The target is a TipAS antibiotic-recognition domain-containing protein from Acidobacteriota, and the sequence used here may be a single domain of it.

Target sequence: MQNNMDWTQKYYSEEVRQKLEERRTVSPDVVEKGQRDWASLIREVEEAVAAGIDPGSEKAQALAARWSELIKAFTGGDAEIQAGLNKLYADQTNWPTTFPKPYSDEVGNFICTAMGTREKK

The binding site combines helices and loops. Its nonpolar residues include Trp38, Phe74, Leu85, Phe99, Pro100 and Pro102, and its polar ones include Glu32, Gln35, Arg43 and Glu46. The starting design is a three-helix minibinder of 69 residues.

Starting sequence: SNESEMARELRRIAEEVVRKYGPKDEAELNRALYKELDKRGISVDYNSLPFLIVLGRIIEKVMEKARQQ

Predicted starting complex, target first:
């Protein structure tokens, strides 16, 4: 079967798709840094989950803040890119079954809880 | 957690790149891997934040394994 990673295109406008492709070709170092930063952050969250860190703690709050920063780095503050990303994750049950999970449910739940705890203050 | 067919293929390609080119760090592996994916006609675009994350984790794990050798 053809190994094409473009199944996400349906969640983005043509304009957004062009912006994202241009960033890859013009600023590959930014993409590379993003990949490293996400991998590092996810590992730290995995460690926090395994250690039983309280999602309301300062450590968990710092991890949640870094998660938000990496999302902003991906979107570049572009509301249309953010909207497409939101649609993508809202439709997660329809992702191709061949696509690997980017992070565990435990990691996602930890971050979501940590972000929710901030808002309740 | 079932490792998908795509994740296995990407990991195999990354491991081949390590053997062939001997990248010294994740940045070198990243650049060499993108070139290899392009050569094989495997489309990669920034529309896919999930893919960016997945690939970064594969690169990290492959380089970690290579350093243990």
């Amino acid at each position: 079967m053809q190994n094409n990673m473009d199944w996400t295109q349906k969640y983005y406008s043509e304009e957004v798709r062009q912006k994202l492709e241009e960033r890859r070709t013009v600023s590959p170092d930014v993409v590379e840094k993003g990949q490293r930063d996400w991998a590092s952050l996810i590992r730290e969250v995995e460690e926090a989950v395994a250690a039983g860190i309280d999602p309301g703690s300062e450590k968990a709050q710092a991890l949640a803040a870094r998660w938000s920063e990496l999302i902003k780095a991906f979107t570049g503050g572009d509301a249309e890119i953010q909207a497409g990303l939101n649609k993508l994750y809202a439709d997660q049950t329809n992702w191709p079954t061949t696509f690997p999970k980017p992070y565990s449910d435990e990691v996602g739940n930890f971050i979501c809880t940590a972000m929710g705890t901030r808002e309740k203050k | 957690s079932n490792e998908s067919e795509m994740a296995r293929e990407l990991r195999r390609i990354a491991e081949e790149v390590v053997r062939k080119y001997g990248p010294k760090d994740e940045a070198e592996l990243n650049r060499a891997l993108y070139k290899e994916l392009d050569k094989r006609g495997i489309s990669v675009d920034y529309n896919s934040l999930p893919f960016l994350i997945v690939l970064g984790r594969i690169i990290e794990k492959v380089m970690e394994k290579a350093r243990q050798q």

All structures and binding outcomes here are computed predictions, not measurements. Each step makes one or two substitutions in the running best, which at first is the starting design.

## Step 1: p.Tyr46Trp

If the binder takes on p.Tyr46Trp, its engagement with the target is predicted to be preserved. Tyrosine at this loop position rests against target Arg24, and tryptophan does likewise. The larger ring finds no new partner, and Tyr46 stays.

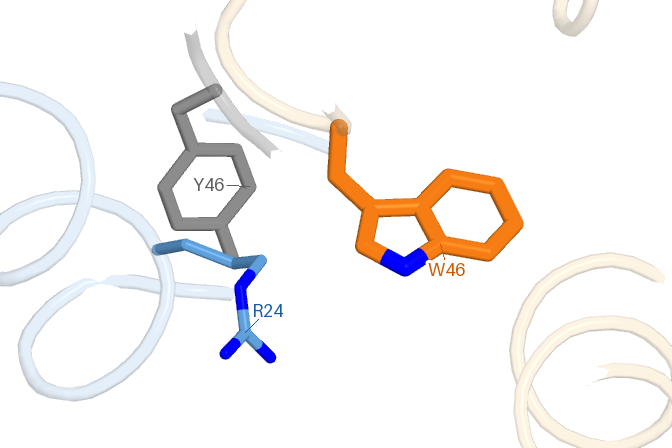
The p.Tyr46Trp site near target Arg24, with the old binder laid onto the new pose: old side chain gray, new one orange, target residues blue. Throughout, dashed lines are the polar contacts of just the one model drawn; some don't hold up in repeat predictions, and the text doesn't count them.

## Step 2: p.Ser43Leu

Versus the running best, the p.Ser43Leu variant is modelled as an about equally good binder. The loop serine only grazes target Asn3 and Met5, whereas leucine lies against target Asn4 and forms a backbone hydrogen bond with it. Binder Ser4 loses its packing against target Thr98, perhaps offsetting this. The substitution is not kept.

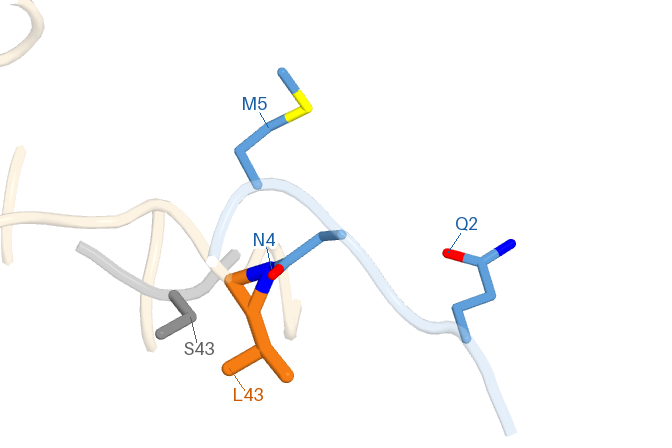
The p.Ser43Leu site with target Gln2, Asn4 and Met5.

## Step 3: p.Ser43Arg + p.Glu60Pro

Predicted binding after p.Ser43Arg + p.Glu60Pro is weaker. Arginine in the loop hardly reaches the target. In binder helix 3, Glu60 contacts target Ala39 and forms a salt bridge with target Arg43, and proline does neither. Proline also tends to disrupt helices, making it the likelier culprit, though neither change is tested alone. Both are dropped.

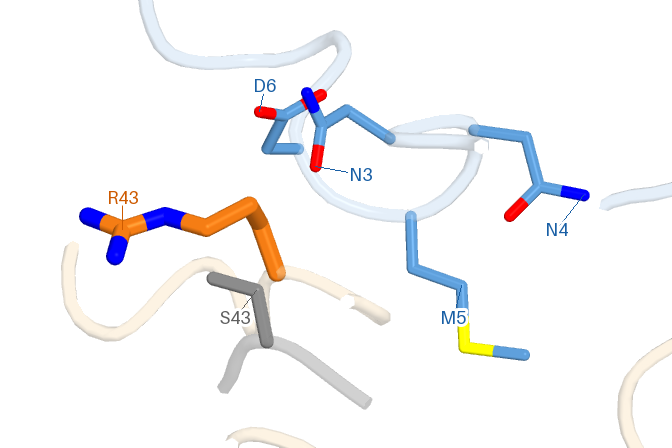
The p.Ser43Arg site with target Asn3, Asn4, Met5 and Asp6.

## Step 4: p.Leu10Arg

The computed effect of p.Leu10Arg on binding is strongly unfavorable. Leu10, in binder helix 1, makes a nonpolar contact with target Met5. The variant cannot be placed reliably on the target, so its contacts are unknown. A charge may be poorly tolerated here, either at the interface or within the binder's fold. Leu10 stays.

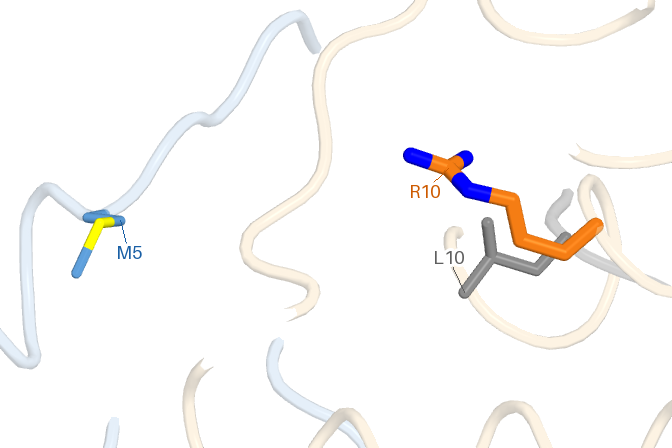
The p.Leu10Arg site with target Met5.

## Step 5: p.Asp45Glu + p.Ile53Val

With p.Asp45Glu + p.Ile53Val, the binder's engagement is expected to be impaired. Its loop residue Asp45 only skims the target's N-terminal region, while Ile53 in helix 3 sits against target Trp38 and Pro102. The smaller valine might underfill that space, but the modelled complex is uncertain and the two effects cannot be separated. Neither is kept.

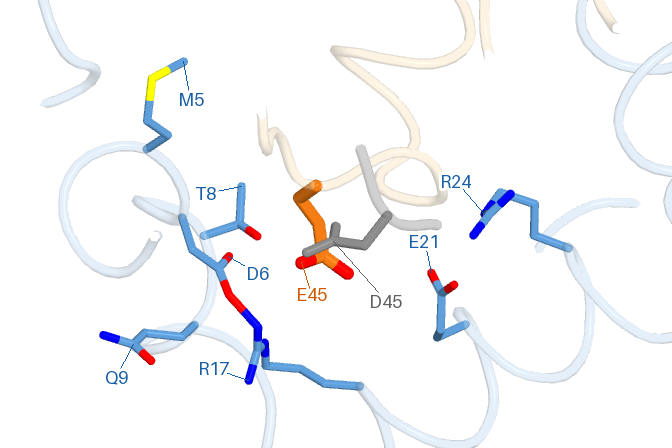
The p.Asp45Glu site with target residues including Met5, Asp6, Thr8 and Gln9.

## Step 6: p.Ser4Thr + p.Gly56Thr

Against the running best, p.Ser4Thr + p.Gly56Thr gives a much weaker predicted binder. Binder Ser4, in a loop, hydrogen-bonds to the backbone of target Thr98 and touches both that residue and target Pro100. Gly56, in binder helix 3, lies just within reach of target Gln35 and Ala39. Added bulk at either position could disturb the fit, but there is no trustworthy structure to show this. The pair is discarded.

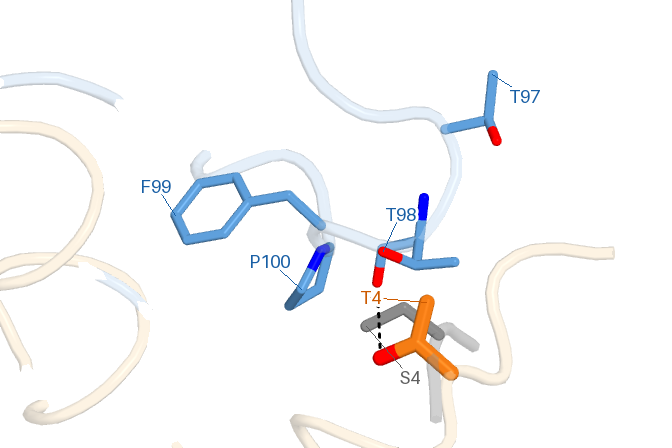
The p.Ser4Thr site with target Thr97, Thr98, Phe99 and Pro100.

## Step 7: p.Leu52Phe

Modelled binding after p.Leu52Phe is about the same. Leucine in helix 3 meets target Gln35 and Trp38. Phenylalanine also reaches target Val31 and Gly34, and adds a backbone hydrogen bond to Gln35. Other contacts come and go, with the salt bridge from binder Arg31 to target Glu32 among the losses. These may cancel out, and the running best is unchanged.

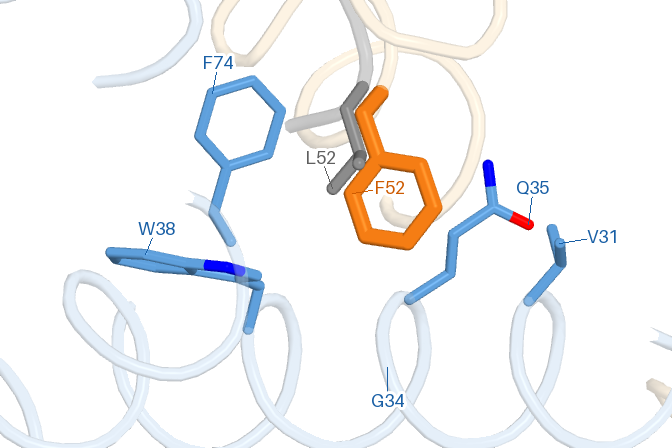
The p.Leu52Phe site with target Val31, Gly34, Gln35, Trp38 and Phe74.

## Step 8: p.Tyr34Asn

The predicted effect of p.Tyr34Asn on binding is favorable. Tyrosine in helix 2 leans on target Arg24 and hydrogen-bonds to target Gln35, while asparagine retains only the bond to Gln35. Binder Asn30 gains a hydrogen bond to the backbone of target Glu32, and binder Asp45 now meets target Met5. A compact amide may let its neighbors settle closer. The variant becomes the running best.

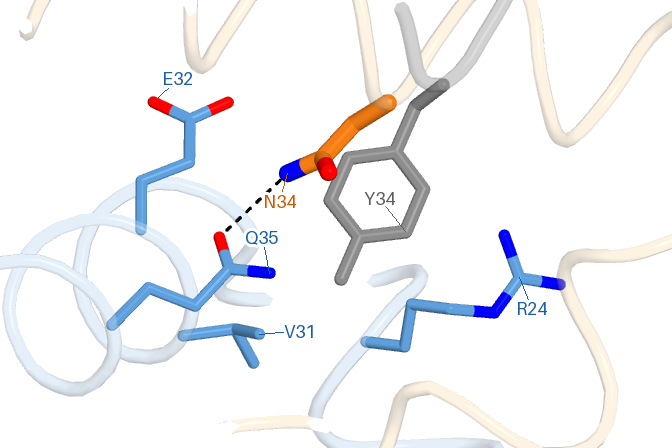
The p.Tyr34Asn site with target Arg24, Val31, Glu32 and Gln35.

## Step 9: p.Leu52Ile + p.Glu60Met

If the binder takes on p.Leu52Ile + p.Glu60Met, its engagement is predicted to be enhanced. Both lie in helix 3. Isoleucine keeps target Gln35 but trades target Gly34 and Trp38 for Phe74. Methionine still lies against target Ala39 and Arg43, while the salt bridge to Arg43 passes to binder Glu64. Binder Asn47 and Arg57 gain hydrogen bonds to target Glu21 and the Pro102 backbone, respectively, although binder Asp38 loses its salt bridge with target Arg24.

Covering an arginine's nonpolar stem with one residue and pairing its charge with another may help, but neither substitution can be credited alone. Both are carried forward.

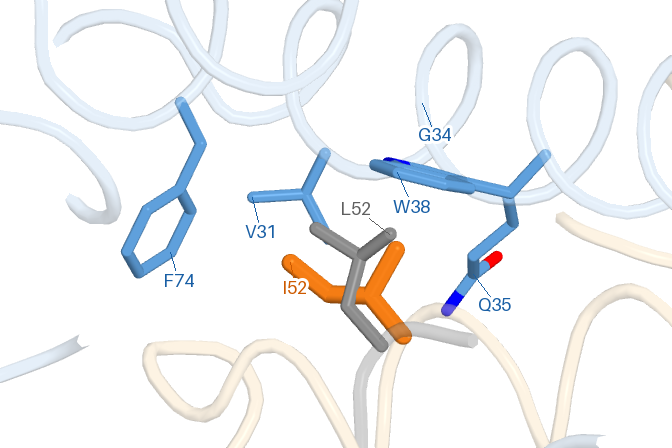
The p.Leu52Ile site with target Val31, Gly34, Gln35, Trp38 and Phe74.

## Step 10: p.Asn30Phe + p.Arg57Gln

Versus the running best, the p.Asn30Phe + p.Arg57Gln variant is expected to be the weaker binder. Phenylalanine in helix 2 reaches target Val31 but forfeits the hydrogen bond to target Gln35. Glutamine in helix 3 preserves arginine's contacts except the salt bridge with target Glu46. Either polar loss could matter, and both substitutions are dropped.

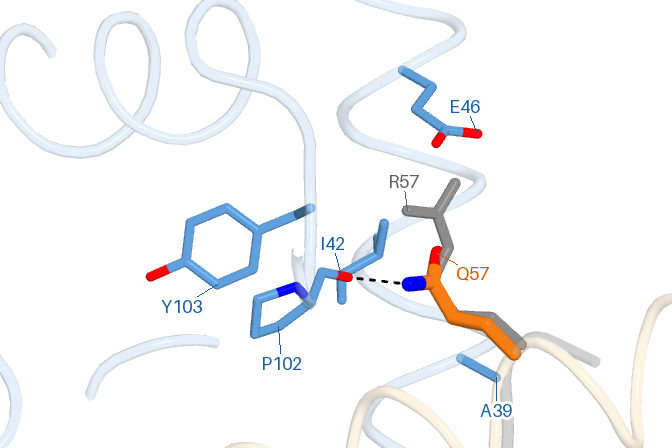
The p.Arg57Gln site with target Ala39, Ile42, Glu46, Pro102 and Tyr103.

## Step 11: p.Ser4Gly

Computed binding after p.Ser4Gly is essentially unchanged. In the running best, this loop serine touches target Pro100, whereas glycine makes no lasting contact. The serine's contact seems to contribute little, and the substitution is not adopted.

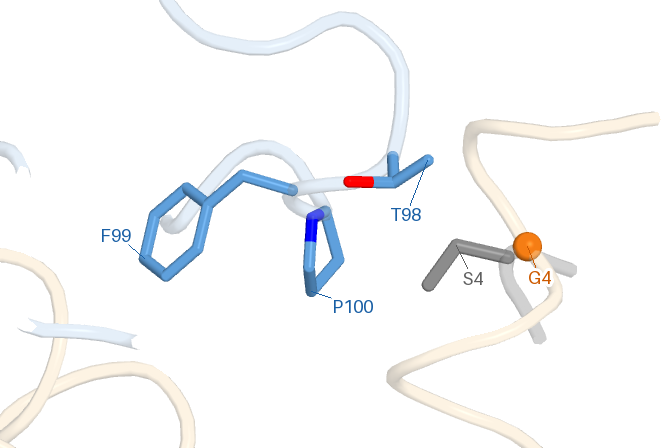
The p.Ser4Gly site with target Thr98, Phe99 and Pro100.

## Step 12: p.Ser48Asn

For p.Ser48Asn, the modelled effect on binding is favorable. The loop serine rests on target Thr8, while asparagine only brushes target Met5, Trp7 and Thr8. Binder Asn47 gains a hydrogen bond to the backbone of target Leu20, but other contacts disappear, including binder Ile52 against target Phe74. The contacts do not readily explain the gain. Asn48 joins the running best.

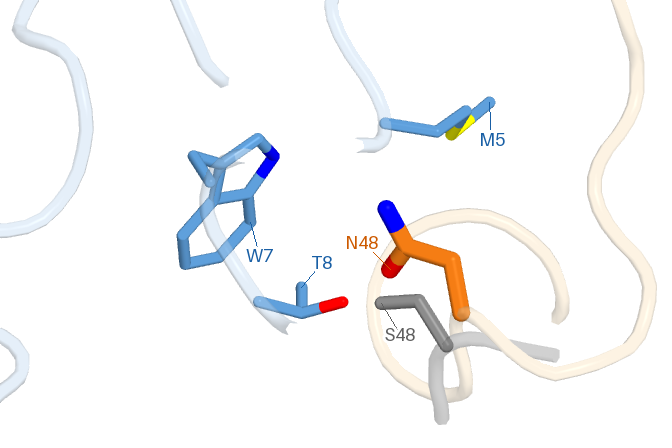
The p.Ser48Asn site with target Met5, Trp7 and Thr8.

## Step 13: p.Val44Phe

With p.Val44Phe, engagement with the target is predicted to be impaired. The loop valine has no stable target partner. Phenylalanine reaches target Met5, and binder Ile52 regains target Phe74. These additions do not account for the result, though the ring might strain the binder's loop. Val44 stays.

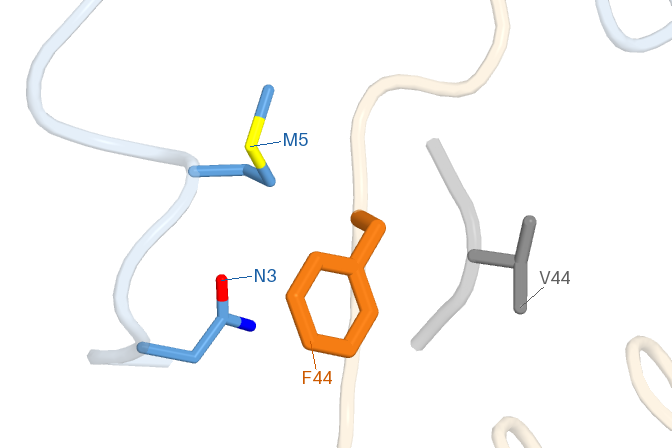
The p.Val44Phe site with target Asn3 and Met5.

## Step 14: p.Glu5Asp

Compared with the running best, the p.Glu5Asp variant is expected to bind about equally well. Neither residue at this helix 1 position holds a contact with the target, and the charge is conserved, which fits a neutral result. Glu5 stays.

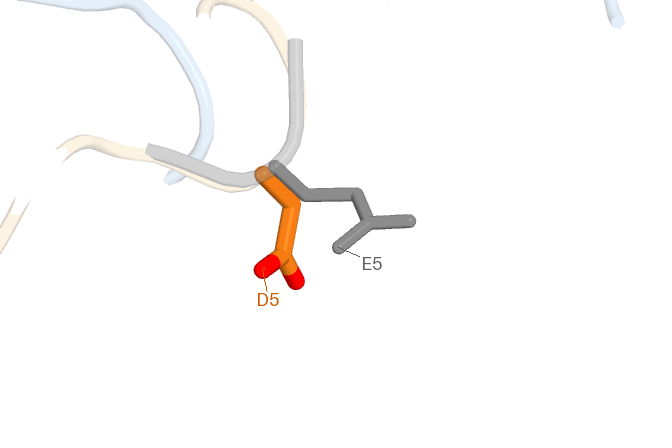
The p.Glu5Asp site, with no target residue close enough to draw.

## Step 15: p.Ile52Leu + p.Ile53Phe

Predicted binding after p.Ile52Leu + p.Ile53Phe is weaker. In helix 3, position 52 touches target Gln35 either way. Phenylalanine keeps target Trp38 and Pro102 and adds Ile42 and Tyr103, and binder helix 2 gains contacts with target Glu32. However, binder Leu49 loses target Trp38. The ring may displace that neighbor, although the return to Leu52 could also contribute. Both isoleucines stay.

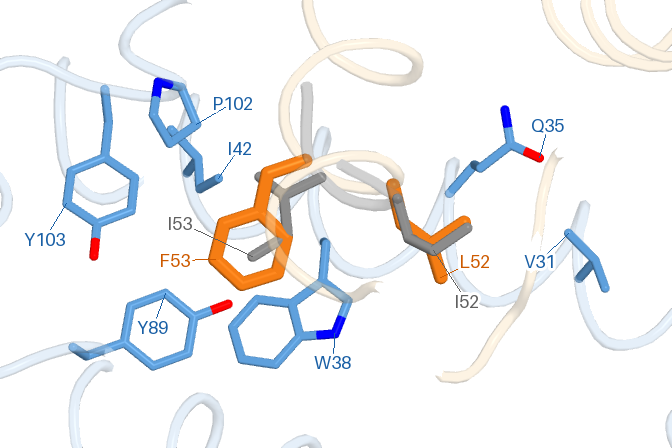
The p.Ile52Leu + p.Ile53Phe sites with target residues including Gln35, Trp38, Ile42, Pro102 and Tyr103.

## Step 16: p.Ser4Thr

The computed effect of p.Ser4Thr alone on binding is favorable. Like serine in the current model, threonine in this loop hydrogen-bonds to the backbone of target Thr98 and touches target Pro100. It also nestles against Thr98, plausibly through its extra methyl group. Elsewhere, binder Arg31, Asn34 and Met60 pick up contacts with target Glu32, Gln35 and Ser40, respectively. Thr4 is kept. This points to p.Gly56Thr as the problem in step 6, although the background has changed since then.

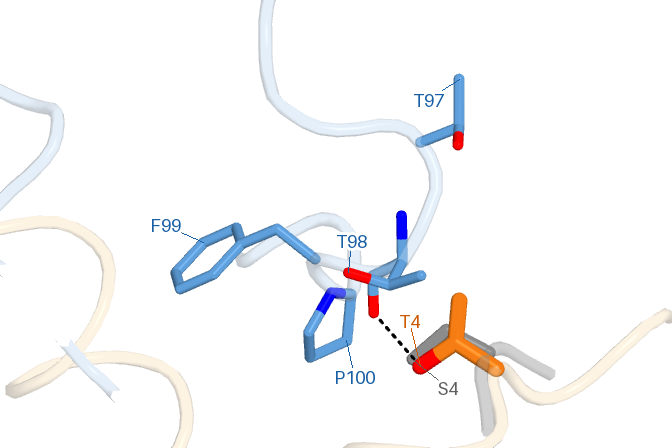
The p.Ser4Thr site with target Thr97, Thr98, Phe99 and Pro100.

## The resulting design

The best design overall carries p.Ser4Thr + p.Tyr34Asn + p.Ser48Asn + p.Leu52Ile + p.Glu60Met. It is predicted to bind far better than the starting design, and its interface is modelled with confidence.

Final sequence: SNETEMARELRRIAEEVVRKYGPKDEAELNRALNKELDKRGISVDYNNLPFIIVLGRIIMKVMEKARQQ

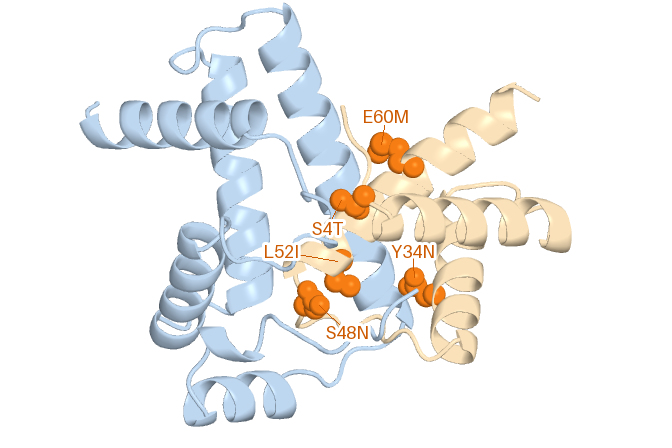
The whole final complex, with the target pale blue, the binder pale orange and side chains that differ from the start as orange spheres.

## What this target wants

The predictions favor a nonpolar face on binder helix 3. Leu49, Pro50, Phe51, Ile53 and Val54 together cover target Trp38, Phe74, Leu85, Phe99 and Pro102, though of these binder positions only 53 is varied here. Further along the helix, Arg57 and Glu64 pair with target Glu46 and Arg43, and Ile52 and Met60 are favored as a pair.

Around that face, the predictions favor compact polar side chains on the binder: threonine at 4 for the backbone of target Thr98, asparagines at 30 and 34 for target Glu32 and Gln35, and asparagine at 48 for less evident reasons. Larger aromatic residues at 46 or 52 bring no predicted gain.

The models argue against arginine at binder position 10 and phenylalanine at 44. On the weaker evidence of paired substitutions, they also discourage resizing Ile53, putting threonine at 56 or proline at 60, and giving up the polar contacts of Asn30 and Arg57.